The target is the bacillithiol system redox-active protein YtxJ from Cytophagales.

Target sequence: MNWLKLTEIEQLEAIKKESANSPVLIFKHSTRCSISATSLAKFERNWNESLSKGIKPYYLDLIALRPISNQIAKEFSIEHQSPQALLIKDGKCIFDSSHMAISFDEIIRHA

Starting binder sequence: SAEEARRFAFRVVLYAIMATTALYKEHRERRKDGSSRIPMEIKKRLREEGIAQAAKAYGLSVATARRIWDDLIPFFNQ

Predicted starting complex, target first:
């Protein structure tokens, strides 16, 4: 699976606009946390491009880029959790899940 | 011992997280409007129920389980 990298706060406006054409997934990963590493590995293992409904997957290192993680919570009105997956469509977060609940199969059901 | 107490508290919080997740899924399944987003106030209510379920599972008062949650959830979410 090929991640797009979320590394600049200005990308959030671009993501909102992009989400009008293709759903966007933001995966917030904590590099200090074994639960996050397990959740990320499970998501990557289950990712199937042909089933993805054209979702564009963004990876955020929330430890290194905490200000972006904080801005996501503010802009989408979603309580921060770690790890956390957010599905963005038409500029809005339409589904989120966290911790061991993050599931590729569940995310594509909401896309 | 302090180590045993920390492992116990970790298990309580993990149980509460999993219970809350199941309650979110149940809530989404009952809705007929097609929306997958759960309003923040409803998420907070379901989280309190998840904490209460953990309290029951581990023989704790709800107040004790909530204190354990408040102490540890920042480390889960760091």
């Amino acid at each position: 699976m090929n991640w797009l990298k979320l590394t600049e706060i200005e990308q959030l406006e671009a993501i909102k606009k992009e989400s009008a054409n293709s759903p966007v997934l933001i995966f917030k990963h904590s590099t200090r946390c074994s639960i996050s590493a397990t959740s990320l590995a499970k998501f990557e293992r289950n990712w199937n491009e042909s089933l993805s409904k054209g979702i564009k997957p963004y990876y955020l290192d929330l430890i290194a880029l905490r200000p972006i993680s904080n801005q996501i919570a503010k802009e989408f009105s979603i309580e921060h959790q770690s790890p956390q997956a957010l599905l963005i469509k038409d500029g809005k977060c339409i589904f989120d899940s966290s911790h061991m609940a993050i599931s590729f199969d569940e995310i594509i059901r909401h896309a | 011992s302090a180590e045993e107490a920390r492992r116990f508290a970790f298990r309580v919080v993990l149980y509460a997280i999993m219970a809350t997740t199941a309650l979110y899924k149940e809530h989404r399944e009952r809705r007929k409007d097609g929306s997958s987003r759960i309003p923040m106030e409803i998420k907070k209510r379901l989280r309190e129920e998840g904490i209460a379920q953990a309290a029951k599972a581990y023989g704790l008062s709800v107040a004790t389980a909530r204190r354990i949650w408040d102490d540890l959830i920042p480390f889960f979410n760091q």

All structures and binding effects described here are computed predictions, not measurements.

## Variant 1

The binder receives I17->F and E29->R. I17 rests against target H99, while E29 has no stable contact. Predicted affinity is essentially unchanged, and the starting design remains the current lead. F17 also reaches target M100, but elsewhere the binder gains a hydrogen bond to Q81 and loses those to D96 and S30, so the effects may cancel.

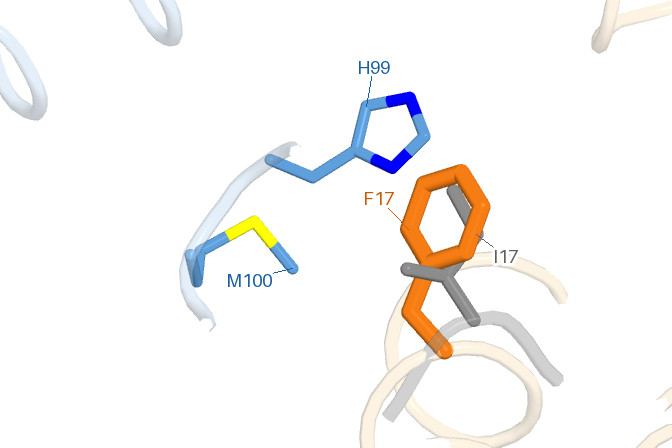
I17->F beside target H99 and M100, with the old side chain gray, the new one orange and target residues blue. Here and below, any dashes link polar atoms that lie close in one sampled model; the discussion ignores those that don't recur across predictions.

## Variant 2

R37->F, I42->E and F76->M come together. Loop residue R37 hydrogen-bonds to the target backbone at F76, S77, C93 and I94 and touches I78. Binder F76 meets target I35, and I42 lies outside the interface. The modelled interface holds level, and the changes are not kept. F37 retains only the backbone-to-backbone bond with I94, and M76 merely grazes the target. New packing of binder M40 against I78 may compensate.

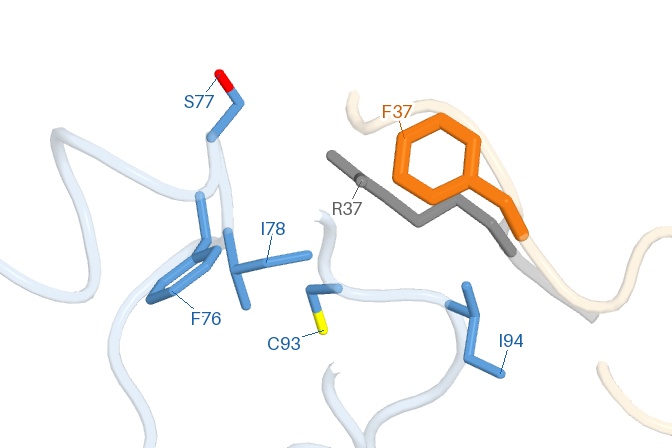
R37->F near target F76, S77, I78, C93 and I94.

## Variant 3

R37->I replaces the same arginine, and R47->Y replaces one that forms a salt bridge with target E79. The pair is predicted to impair binding. I37 lies against target C93, I94 and F95 without hydrogen bonds, and Y47 finds no partner. Nonpolar packing apparently cannot repay both polar losses.

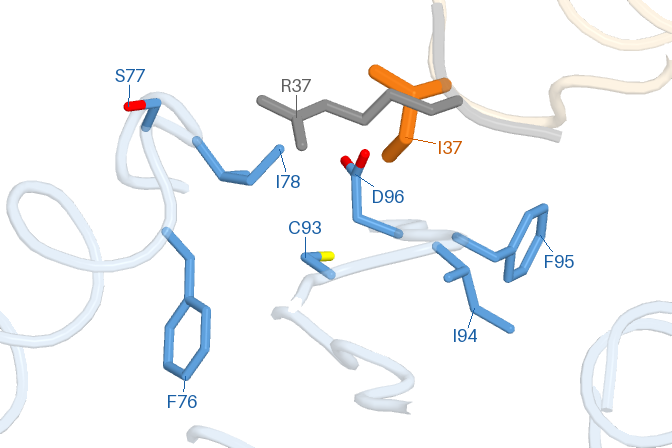
R37->I beside target C93, I94 and F95.

## Variant 4

The changes are R28->P, S36->F and N77->V. On the target, R28 contacts F95 and D96, S36 contacts F95 and H110, and N77 hydrogen-bonds to H80, S82 and H99. Predicted affinity is far lower, and no reliable bound arrangement emerges. Proline may disrupt helix 1 and valine lacks asparagine's hydrogen-bonding amide, but the effects cannot be separated.

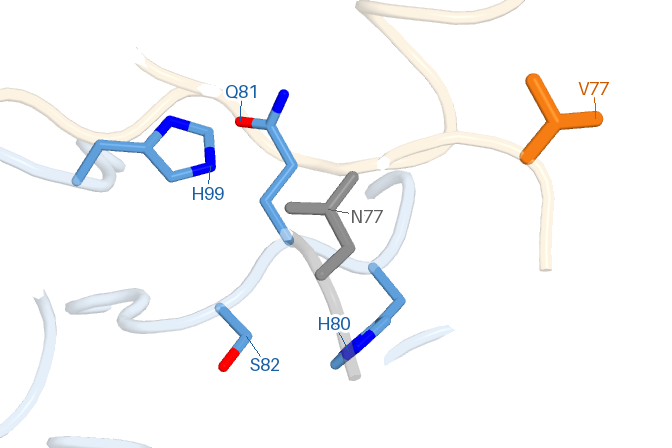
N77->V, overlaid on the earlier pose, with target H80, Q81, S82 and H99.

## Variant 5

This variant combines T21->Q, M40->E and I42->E. T21 in helix 1 touches target A101, while M40 in helix 2 only brushes target S77 and E79. The modelled interface improves, making this the current lead. Q21 keeps A101 and hydrogen-bonds to target S98, while E40 packs against target I78 and bonds to the E79 backbone. These additions plausibly outweigh repulsion between E40 and the target's nearby E79 and D96.

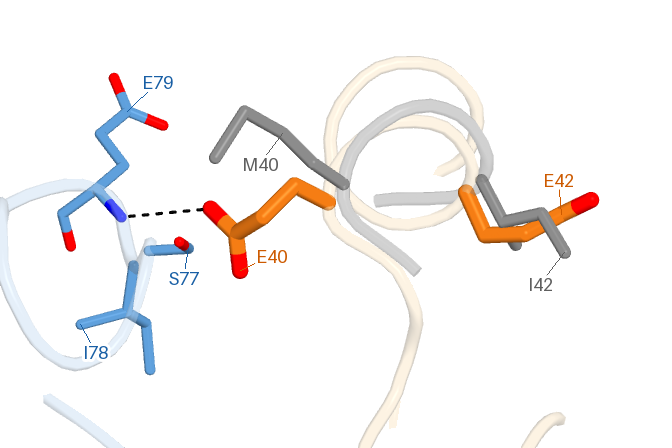
M40->E and I42->E with target S77, I78 and E79.

## Variant 6

E3->A, outside the interface, accompanies I17->F at the contact with target H99. The variant is predicted to bind more weakly than the current lead. F17 adds target A101, and hydrogen bonds form to target Q81 and R66. However, Q21 loses target S98 and R28 loses a salt bridge to target E106, which together may offset the gains.

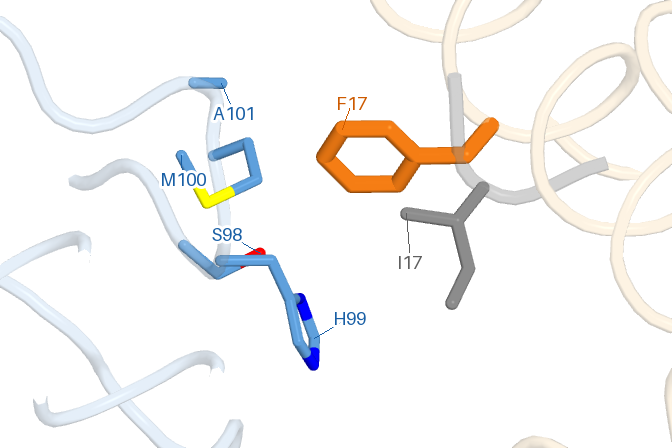
I17->F with target S98 through A101.

## Variant 7

I17->F, again facing target H99, is paired with P39->S at a loop position lacking steady contacts. The modelled interface deteriorates sharply. F17 touches only H99, and the binder's Q21, R28 and S36 lose contacts with target S98, D96 and F95, respectively. Removing the rigid proline may loosen the loop.

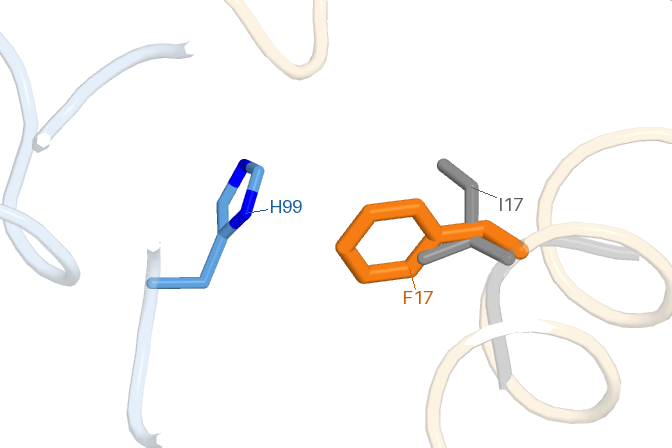
I17->F at target H99, with the old binder overlaid on the new pose.

## Variant 8

I17->F now joins S35->N and R37->H. S35 has no regular partner, whereas R37 bonds extensively to the target backbone. Together they are predicted to diminish binding. F17 spreads over target H99, M100 and A101, but H37 only skims target C93 and I94, and bonds to S98 and D96 disappear. The loop's weakened hold probably contributes.

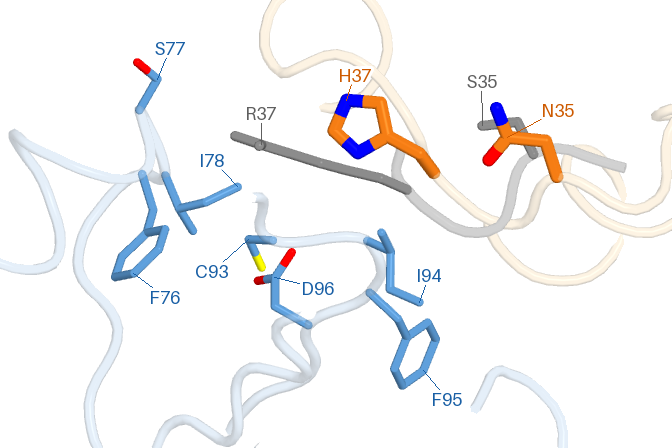
R37->H and S35->N near target F76 through I78 and C93 through D96.

## Variant 9

D33->E and L72->F alter noncontacting positions, alongside I17->F at target H99. Predicted affinity is lower. F17 again covers target H99, M100 and A101, binder F76 gains H99, and Q21 loses its bond to target S98. Neither E33 nor F72 engages the target, and the contacts offer no clear explanation.

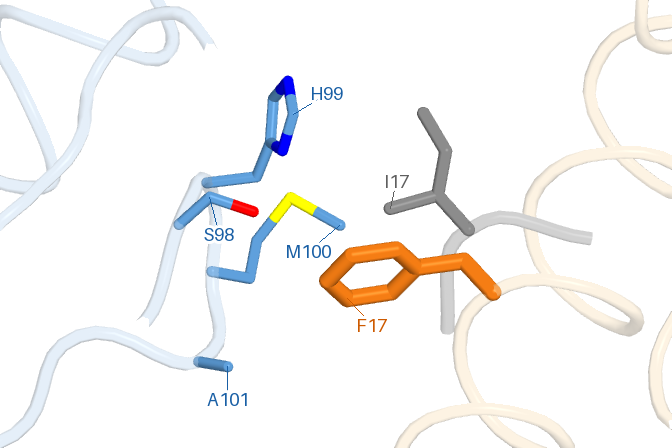
I17->F beside target S98, H99, M100 and A101.

## Variant 10

I17->F, at the same H99 contact, is combined with P74->R in helix 3, where the proline has no stable target contact. The variant is predicted to bind more tightly and becomes the current lead. F17 covers the same residues as in variant 9, and N77 gains a bond to target Q81, although bonds to target S98, D96 and S82 are lost. R74 finds no partner. Since I17->F also appears in neutral and poorer variants, a steadier helix without proline is a plausible but untested explanation.

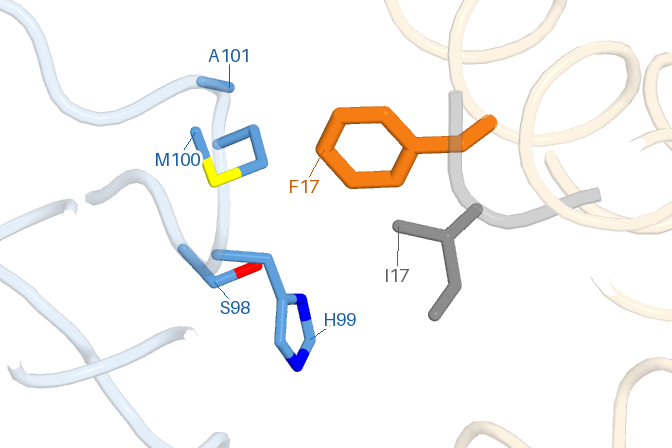
I17->F against target S98 through A101.

## Variant 11

Q21->H, R28->P and K43->I replace residues that touch target A101, touch F95 and form a salt bridge with D96, respectively. They are predicted to impair binding severely. The binder cannot be placed with confidence, perhaps because a helix-breaking proline coincides with the loss of a charge pair.

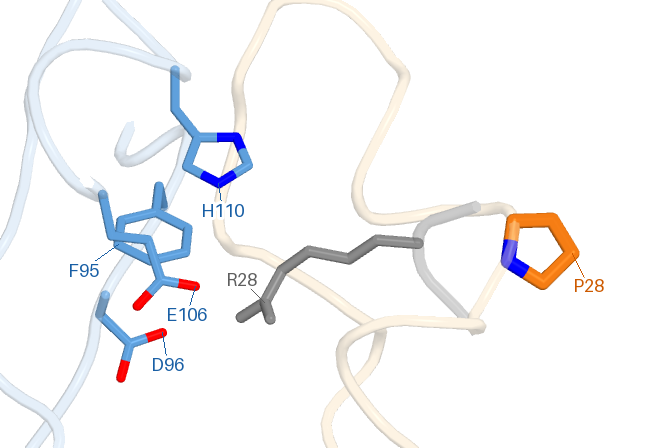
R28->P, overlaid on the earlier pose, with target F95, D96, E106 and H110.

## Variant 12

Q21->R and K43->N alter the contacts with target A101 and D96 while leaving R28 intact. Predicted affinity is much lower, with no dependable pose. Neutral asparagine cannot preserve the salt bridge, and arginine may fit poorly at position 21, so either change could be responsible.

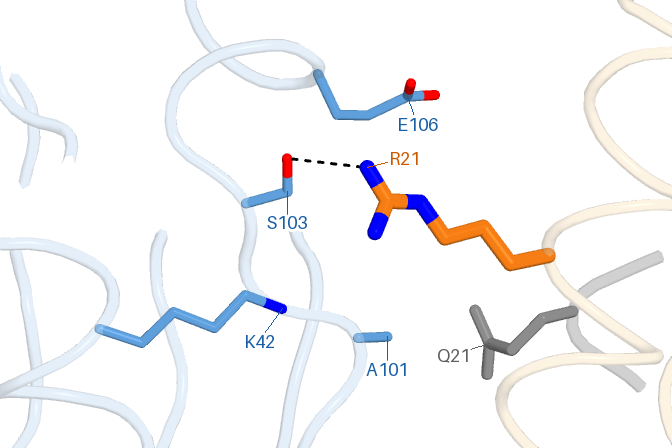
Q21->R with target K42, A101, S103 and E106.

## Variant 13

The changes are F8->Y, Q53->A and F76->I. Of the three binder residues, only F76 contacts the target, at I35. The combination is predicted to boost binding and becomes the current lead. I76 keeps that nonpolar contact, and Y8 and A53 add none, so contacts do not explain the gain. A better fit at I35 or alanine's preference for helices might contribute.

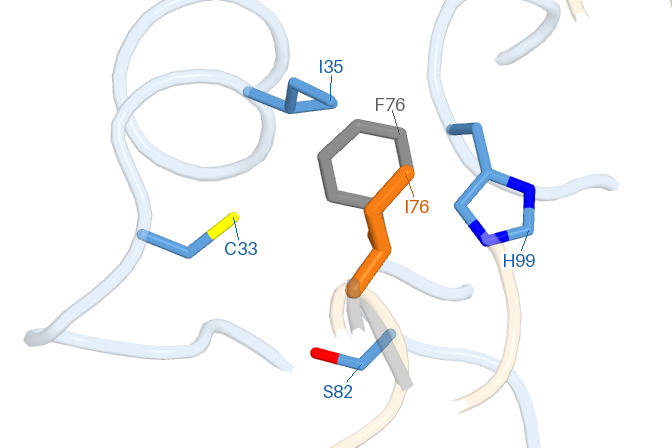
Binder F76->I with target C33, I35, S82 and H99.

## Variant 14

R28->M and S36->L affect two residues lying against target F95, with S36 also hydrogen-bonding to target H110. The modelled interface deteriorates markedly. M28 retains F95, but L36 only packs against H110, and neighbouring R37 loses its bonds to target F76 and I94. A small polar residue at 36 may help seat the loop.

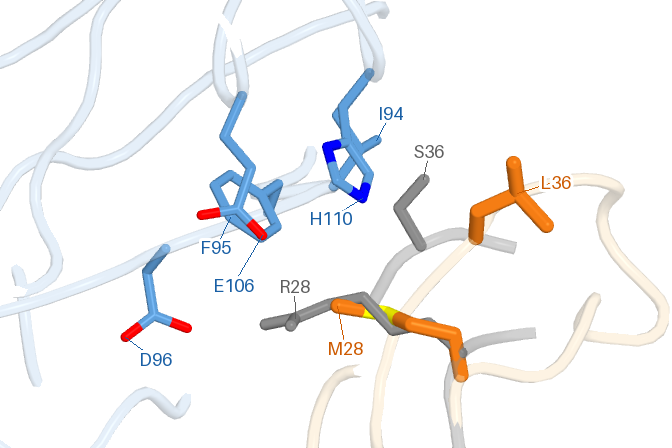
S36->L and R28->M near target I94, F95 and H110.

## Variant 15

F17->S, E40->F and N77->E are applied together. On the target, F17 touches H99 and A101, E40 engages I78 and E79, and N77 bonds to H80, Q81, S82 and H99. The variant is predicted to bind far more weakly, and its placement is uncertain. Reduced packing at 17 and disturbed hydrogen bonding at 40 and 77 are all possible causes.

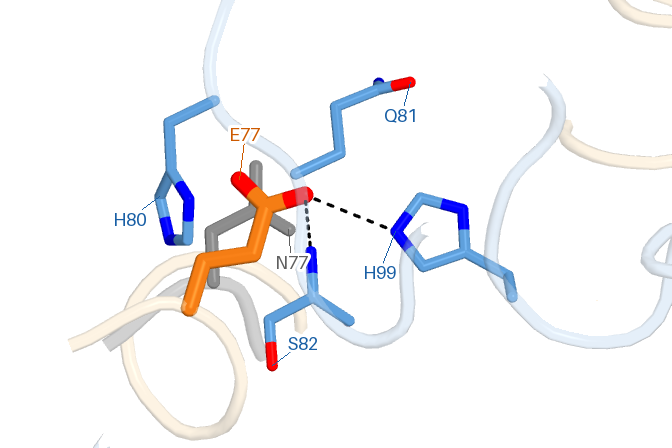
N77->E among target H80, Q81, S82 and H99.

## Variant 16

E40->K and N77->L revisit two of those sites, while Q78->S shortens a terminal residue that only grazes the target. Predicted affinity is again far lower, and no trustworthy pose results. Lysine might be expected to suit the acidic target E79 and D96, so suspicion falls on the lost N77 amide, though this change is not isolated.

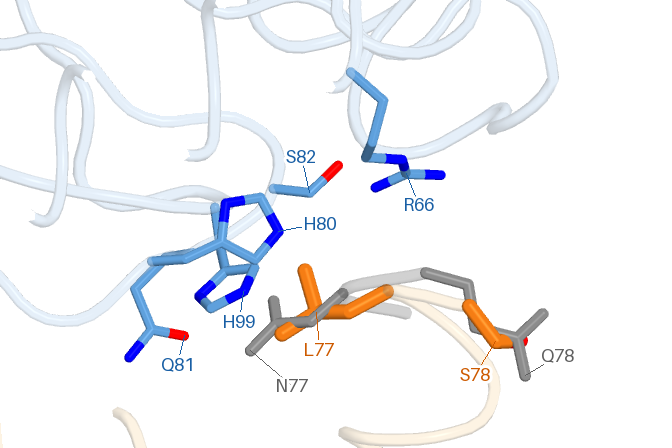
N77->L and Q78->S, overlaid on the earlier pose, near target R66, H80, Q81, S82 and H99.

## Variant 17

F17->T, R28->W and R37->W alter the contacts with target H99 and A101, with F95, and with the backbone around S77 and C93. They are predicted to diminish binding greatly. Both tryptophans find packing, W28 against target F95 and H110 and W37 against I78, C93 and I94. However, T17 scarcely reaches the target, and positions 37 and 40 lose their hydrogen bonds. Added bulk seems a poor substitute.

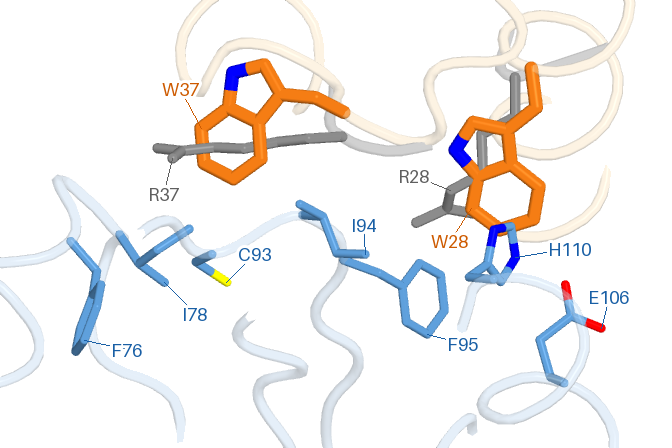
R37->W and R28->W with target I78, C93, I94, F95 and H110.

## Variant 18

Q21->E, at target A101, accompanies R37->H at the backbone-binding arginine and L46->F outside the interface. The modelled interface deteriorates. E21 still touches A101, but H37 keeps only the backbone bond to target I94. Phenylalanine kept no more in variant 2 without a net penalty, so the accompanying changes or the different background probably matter too.

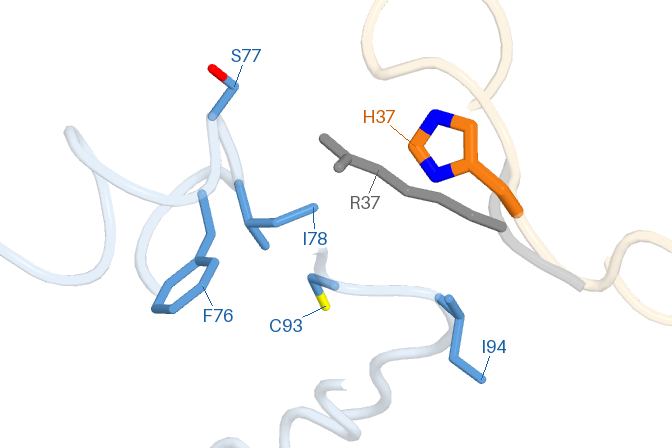
R37->H near target F76, S77, I78, C93 and I94.

## What the predictions favor

Variant 13 is the best design, with much higher predicted affinity than the start and a confidently modelled interface. It carries F8->Y, I17->F, T21->Q, M40->E, I42->E, Q53->A, P74->R and F76->I.

Final sequence: SAEEARRYAFRVVLYAFMATQALYKEHRERRKDGSSRIPEEEKKRLREEGIAAAAKAYGLSVATARRIWDDLIRFINQ

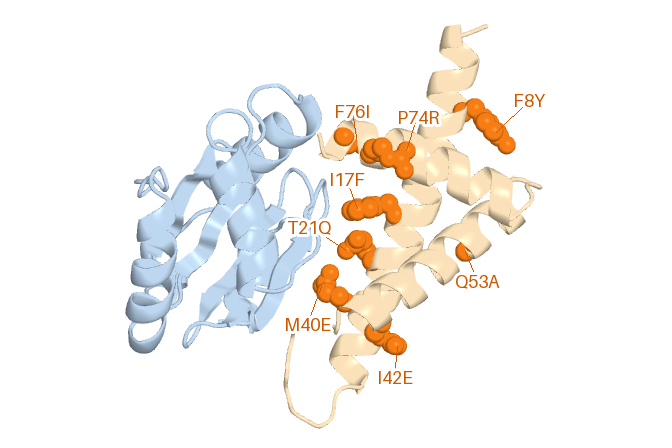
The final complex, with the target pale blue, the binder pale orange and side chains that differ from the start as orange spheres.

The predictions favor polar anchors on the binder: a small hydrogen-bonding serine at 36 for target H110, a long arginine at 37 for exposed target backbone, and asparagine at 77 for target H80 through S82 and H99. Positive side chains at 43 and 47 pair with target D96 and E79, while glutamate at 40 bonds to the E79 backbone despite the like charges. Packing comes from F17 against target H99 and A101, Q21 against A101, R28 against F95, and nonpolar I76 against I35.

Because every variant combines changes, individual preferences remain inferences. With that limit, the predictions disfavor proline at 28, bulky nonpolar residues at 36, replacement of P39, K43 or N77, and most exchanges of R37's hydrogen bonds for packing.